Nanobody mutations against the molybdopterin synthase catalytic subunit

A tryptophan on one of the target's strands is the landmark of this site, with a lysine beside it and a helix rich in charged residues nearby. The target is the bacterial molybdopterin synthase catalytic subunit, and the binder is a nanobody. Every structure and every change in binding described here is predicted, and none is measured.

Target sequence: MFKITTEPIDVQAVNDVVKRPSDGAVVTFDGIVRDNFDGRAVHSLEYEAYAEMAEKKMAEIGAEVRNKFAVGEIAMVHRLGALGIGESSIVIAVAAPHRHAAFEACAYAMDRVKEEVPIWKKEFFDDGDAHWVNQN

Starting nanobody: QVKLEESGGGLVQAGGSLRLSCAASGRTFSILAVGWFRQTPGKERELVAAIIWSDGDTHYADSVKGRFTISRDNAKSTVYLQMNSLKPEDTAVYYCAAKLRGSWISYWGPGTQVTVSS

A model of the two together, with the target as the first chain:
């Protein structure tokens, strides 16, 4: 499962989709919206992407992870649109026979998403500033 | 860091054409993708076109397919939006935005106004 959604992510559903009887561990990364960015108070975030572009890259990363690590299924879901504090922006779940490979694969997958998946982020700060991208 | 600057906006008659430019400076080798966004007062911002920096793969909003073309010149670190067959509903402030490899930060230009008159 490699999905872009505009709906709240059901973290348990993402976790459950990777479970198989042959596996002894599931590692889940739940990326949540924080109340601050770079020392400034944030009240919300917005994520934008074309689903086809982002899903293609996530699927490529998923195949890479299964090829590189001793893991079973991997799932990645990223939410678009306006998100409030504490909401999940990205969930990655990795199942494996043994926990070590699941931990390593999940961390690797998150790094690869950050490296390769074309999703734009915009912070909305409590001081009324939005769309501000580094002008320094 | 990356700094973006749009140019090429202006006033044009319906049916006309404009070409927007987004010049990138700074750590441009880190750019993963560039998108063109537009925003009309009172409406939500719309992603109208996107291009992957490395391979040139593109995607368009349905509202602009066949009329707008995004392209890149990697040597000049510049992305273009060719806008043809312009309609009054294309009137907006147009922003380019860069997503960098290995960063959650997106960089946005200050925007350029496009006004299409009937």
């Amino acid at each position: 499962m490699f999905k872009i959604t505009t709906e709240p992510i059901d973290v348990q559903a993402v976790n459950d989709v990777v479970k198989r009887p042959s596996d002894g561990a599931v590692v889940t990364f739940d990326g949540i919206v924080r109340d601050n960015f770079d020392g400034r108070a944030v009240h919300s975030l917005e994520y934008e992407a074309y689903a086809e572009m982002a899903e293609k890259k996530m699927a490529e990363i998923g195949a890479e992870v299964r090829n590189k690590f001793a893991v079973g299924e991997i799932a990645m879901v990223h939410r678009l649109g306006a998100l409030g504090i504490g909401e999940s922006s990205i969930v990655i779940a990795v199942a494996a026979p043994h926990r070590h490979a699941a931990f390593e694969a999940c961390a690797y997958a998150m790094d690869r998403v950050k490296e390769e998946v074309p999703i734009w982020k915009k912070e909305f700060f409590d001081d009324g500033d939005a769309h501000w991208v580094n002008q320094n | 860091q990356v700094k973006l600057e749009e140019s090429g906006g202006g006033l044009v008659q319906a049916g006309g054409s404009l070409r927007l430019s987004c010049a990138a400076s700074g750590r441009t080798f880190s750019i993963l993708a560039v998108g063109w966004f537009r925003q009309t007062p009172g409406k939500e911002r719309e992603l109208v076109a996107a291009i992957i920096w490395s391979d040139g793969d593109t995607h368009y909003a349905d509202s602009v397919k066949g009329r707008f073309t995004i392209s890149r010149d990697n040597a000049k670190s510049t992305v273009y939006l060719q806008m043809n067959s312009l309609k009054p509903e294309d009137t907006a402030v147009y922003y380019c935005a860069a997503k960098l490899r290995g960063s959650w930060i997106s960089y946005w230009g200050p925007g350029t106004q496009v006004t299409v008159s009937s």

Numbering runs sequentially along each chain, with no antibody scheme applied. The tryptophan is target W120, and the binder's A33, F37, L47, K99 and S106 gather around it. Binder framework and CDR2 residues cover target Y50 and M53, while CDR3 runs along the target helix from M110 to E116. Mutations are always in the binder, and each design is compared with the baseline, the best design up to that point.

The first design, carrying G35D, R101Y and Y107E, is predicted to bind far less tightly than the starting baseline. It yields no reliable bound structure, so explanations rest on the old contacts. Tyrosine cannot keep the binder's salt bridge from R101 to target E116, and G35D puts a charge near the ring of target W120. Either could hurt, and Y107E, which replaces a contact with target N134, cannot be excluded.

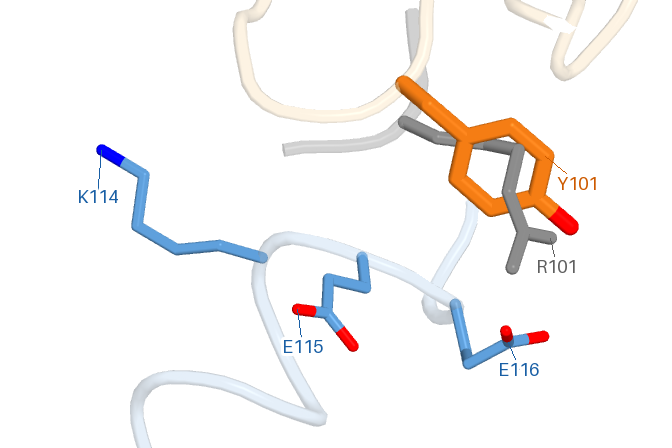
R101Y near target K114, E115 and E116, with the old side chain gray, the new one orange and target residues blue. These views use one predicted model apiece and draw its polar contacts as dashes; a bond that most other predictions lack is treated as absent in the text.

With K99I, the modelled interaction is undermined. The binder's lysine hydrogen-bonds to the backbone of target K114 and lies against W120. Isoleucine touches target P118, I119 and W120 but cannot donate that bond, and binder S106 loses its hold on target W120 and the K121 backbone. New contacts elsewhere apparently fail to compensate, and the lysine stays.

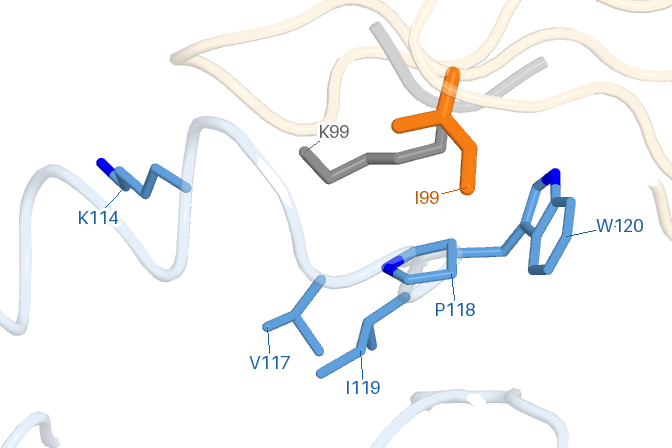
K99I with target K114, P118, I119 and W120.

I'd call I105D a predicted winner for binding. The isoleucine rests against the target's own F37. Aspartate keeps that contact and adds a salt bridge to target K121, which seems to outweigh having the like-charged target E123 nearby. This design becomes the baseline.

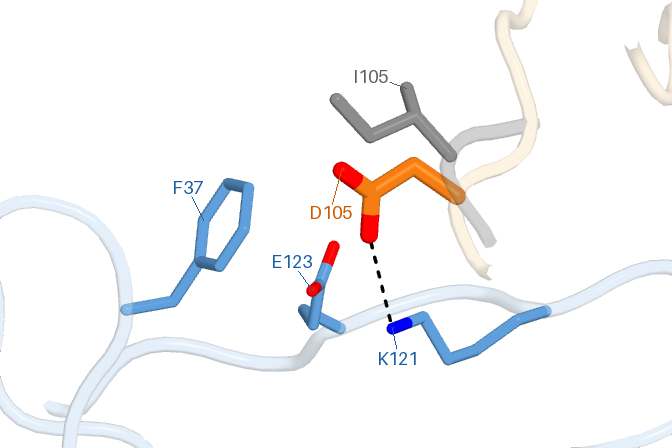
I105D with target F37, K121 and E123.

There is reason to expect that S103T with W104M makes binding stronger. Binder position 103 only grazes target K114 as either residue. At 104, methionine keeps the tryptophan's contacts with target M110 and K114 but gives up V113. A flexible chain may fit this helix face more comfortably, though the contacts show no clear gain and neither mutation is isolated. Both are carried forward.

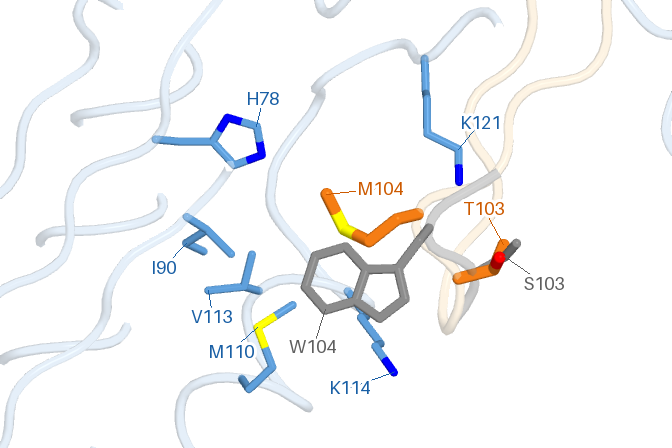
W104M and S103T with target M110, V113, K114 and K121.

The G102H variant is predicted to bind about as tightly as the baseline. The binder's glycine makes backbone hydrogen bonds with target K114 and E115. Histidine trades these for a hydrogen bond and close contact with E115, apparently an even exchange. The baseline keeps glycine.

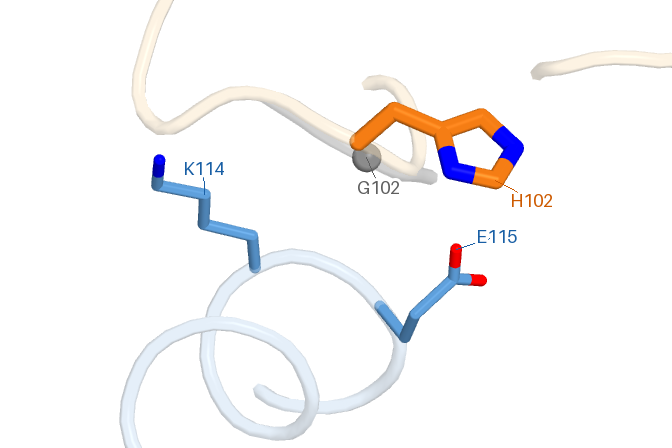
G102H beside target K114 and E115.

Due to A50V and S106R, the predicted interaction is severely undermined, and no dependable complex emerges. Binder A50 sits among target Y50, M53 and W120, where a branched side chain may not fit. Binder S106 lies against target W120 and bonds to the K121 backbone, so arginine would bring bulk and positive charge next to a lysine. Either could be responsible, and both are dropped.

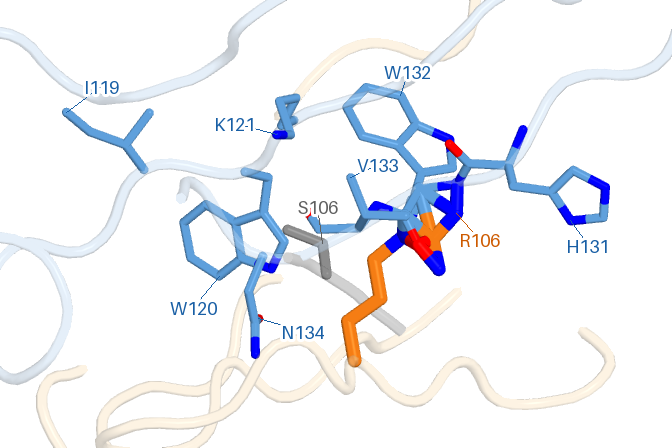
S106R with target I119, W120 and K121.

I'd call S106T neutral for predicted binding. Threonine keeps a hydroxyl and reproduces the serine's contacts with target W120 and K121, including the hydrogen bond to the K121 backbone. The extra methyl seems to fit without adding anything, so serine remains.

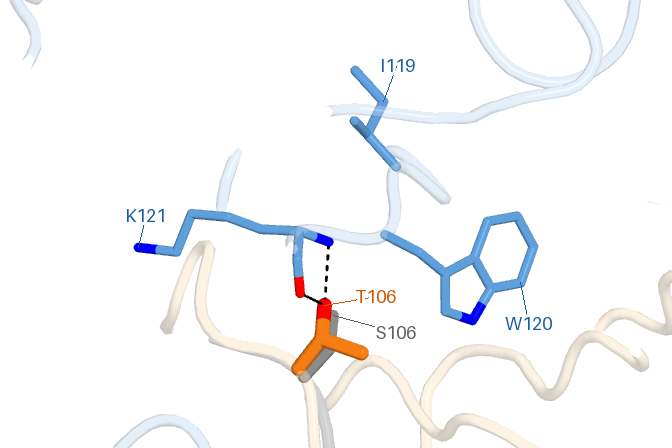
S106T against target I119, W120 and K121.

Combining F29S, M104F and D105S is expected to make binding weaker. Binder position 29 has no lasting contact either way, and phenylalanine at 104 adds target V113 to M110 and K114. Serine at 105 loses both target F37 and the salt bridge to K121. That loss is the likeliest cause, given the earlier gain from I105D alone. The baseline stands.

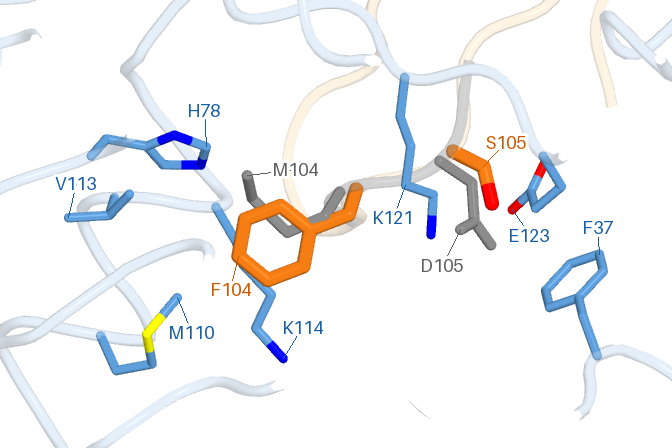
M104F and D105S with target F37, M110, V113, K114 and K121.

The design with D57I, M104Y and Y107S is predicted to bind less tightly than the baseline. Tyrosine at 104 hydrogen-bonds to target H78 and touches M110 and K121, but leaves K114. Isoleucine at 57 loses the aspartate's faint contact with target M53 and K56, while position 107 now has no stable partner as either residue. Binder A50 also slips from target M53, and S106 from W120. The cost cannot be assigned to one mutation, and none is kept.

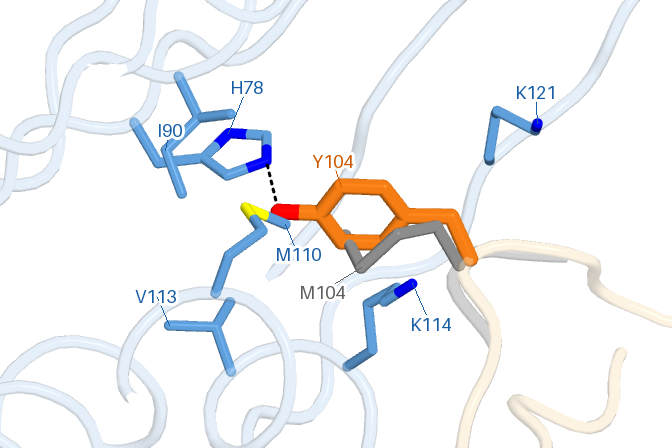
M104Y with target H78, M110, K114 and K121.

With T103S, M104L and D105I, the computed interaction is weakened. Position 103 still only brushes target K114. Leucine at 104 keeps K114 and gains a backbone hydrogen bond with target K121, but lets go of M110. Isoleucine at 105 retains target F37 without the K121 salt bridge, undoing an earlier gain, and probably accounts for part of the drop. The baseline is unchanged.

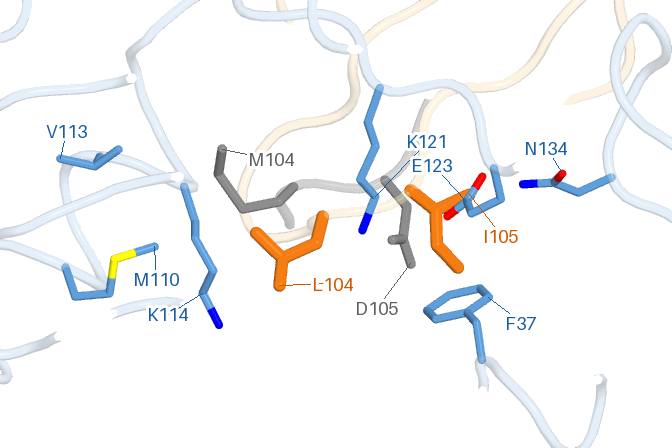
M104L and D105I with target F37, M110, K114 and K121.

I'd call Y107T neutral in its predicted effect. The binder's tyrosine touches target N134 in the starting design but has no persistent contact in the baseline, and neither does threonine. Binder M104 picks up target V113 with no evident benefit. Tyrosine stays.

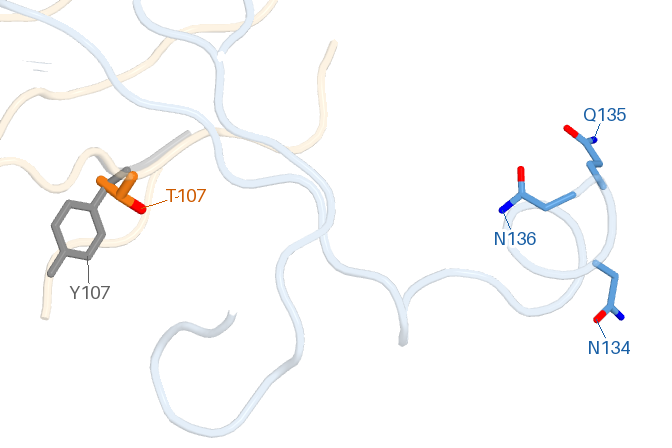
Y107T near target N134, Q135 and N136.

There is reason to expect that L32N, W53I and M104F together make binding weaker. Asparagine at 32 hydrogen-bonds to the backbone of target E116 but loses the leucine's nonpolar contact with V117. Binder position 53 stays off the interface, and phenylalanine at 104 reaches target H78 and V113 as well as M110 and K114. Losing the leucine or adding the rigid ring may be costly, but the contacts do not settle it. All are set aside.

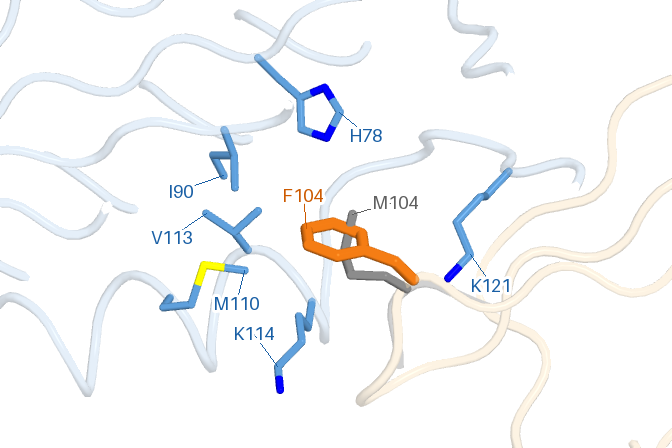
M104F with target H78, M110, V113 and K114.

The G102D variant is predicted to bind less tightly than the baseline. The glycine's backbone bonds with target K114 and E115 disappear, though binder R101 gains one with E115. Unlike histidine, aspartate finds no replacement contact, plausibly because the acidic target E115 and E116 repel it. Glycine is retained.

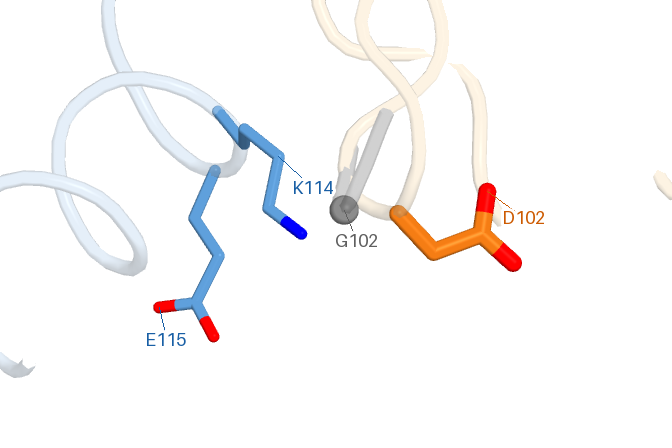
G102D beside target K114 and E115.

Due to M104V, the modelled interaction is undermined. Valine still touches target K114 but loses M110, and binder A50 comes away from target M53 and W120. The short, branched side chain probably cannot span the helix face as methionine does. Methionine stays.

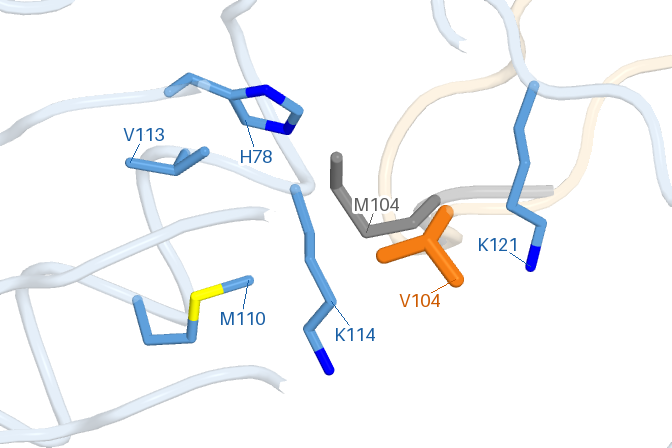
M104V with target M110, V113 and K114.

I'd call the combination of W53I, D57E and L100R a predicted winner. Aspartate at 57 only skims target M53 and K56, whereas glutamate, one methylene longer, forms a salt bridge with K56. Binder position 53 remains out of contact, and position 100 stays at the fringe of target K114. The salt bridge is the most plausible explanation, though it is not tested alone. All three mutations enter the baseline.

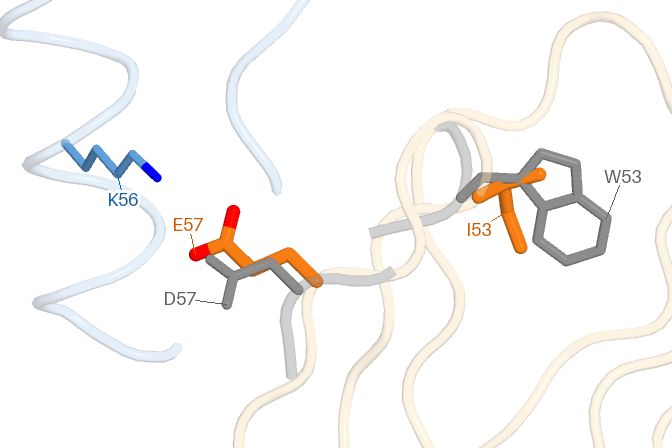
D57E and W53I near target K56.

G35W with E57R is expected to make binding far weaker. Arginine at 57 touches target M53 but replaces the salt bridge with a like charge beside K56. Tryptophan at 35 presses on target W120, while binder A33 loses W120, binder L32 loses V117 and binder F37 loses E48. Despite some new contacts, this suggests both repulsion and crowding, in unknown proportions. Neither mutation is kept.

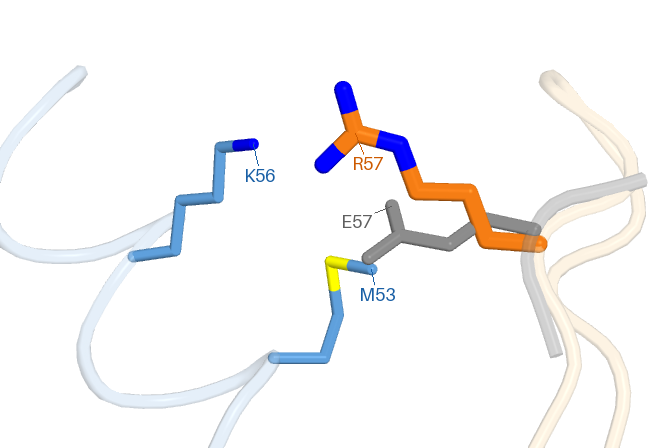
E57R with target M53 and K56.

The best design overall carries W53I, D57E, L100R, S103T, W104M and I105D. Its interface is modelled with confidence, and it is predicted to bind far better than the start.

Final nanobody: QVKLEESGGGLVQAGGSLRLSCAASGRTFSILAVGWFRQTPGKERELVAAIIISDGETHYADSVKGRFTISRDNAKSTVYLQMNSLKPEDTAVYYCAAKRRGTMDSYWGPGTQVTVSS

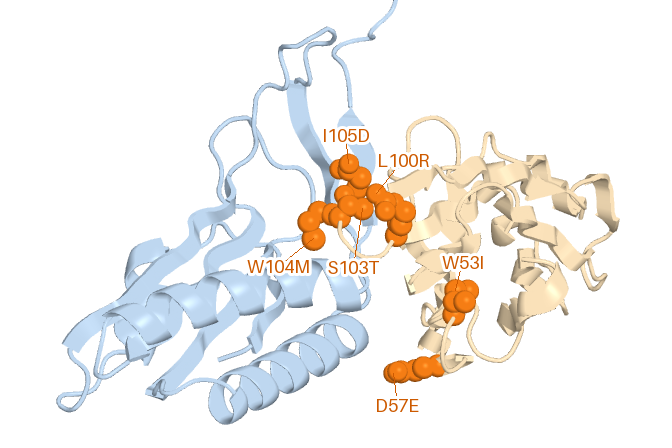
The whole final complex, with the target pale blue, the binder pale orange and side chains that differ from the start as orange spheres.

The predictions favor keeping the close fit around target W120, Y50 and M53, which binder A33, F37, L47, A50, I52 and H59 supply, along with the framework's hydrogen bonds to target Y50. They favor lysine at binder 99 to reach the K114 backbone, and serine or threonine at 106 to bond with the K121 backbone. Around this core, they favor complementary charges: aspartate at 105 for target K121 and, less certainly, glutamate at 57 for target K56. Binder R45 and R101 pair with target E46 and E116 in both the starting and final models.

Against target M110 and K114, the predictions favor a long, flexible nonpolar residue at binder 104, with methionine the best supported. Position 102 accepts glycine or histidine, and 107 tolerates threonine. The mutations to avoid on single-mutation evidence are K99I, G102D and M104V. Anything larger than glycine at 35, added bulk at 50, arginine at 57 or 106, and the loss of L32 or R101 also deserve caution, although these appear only in combinations predicted to bind worse.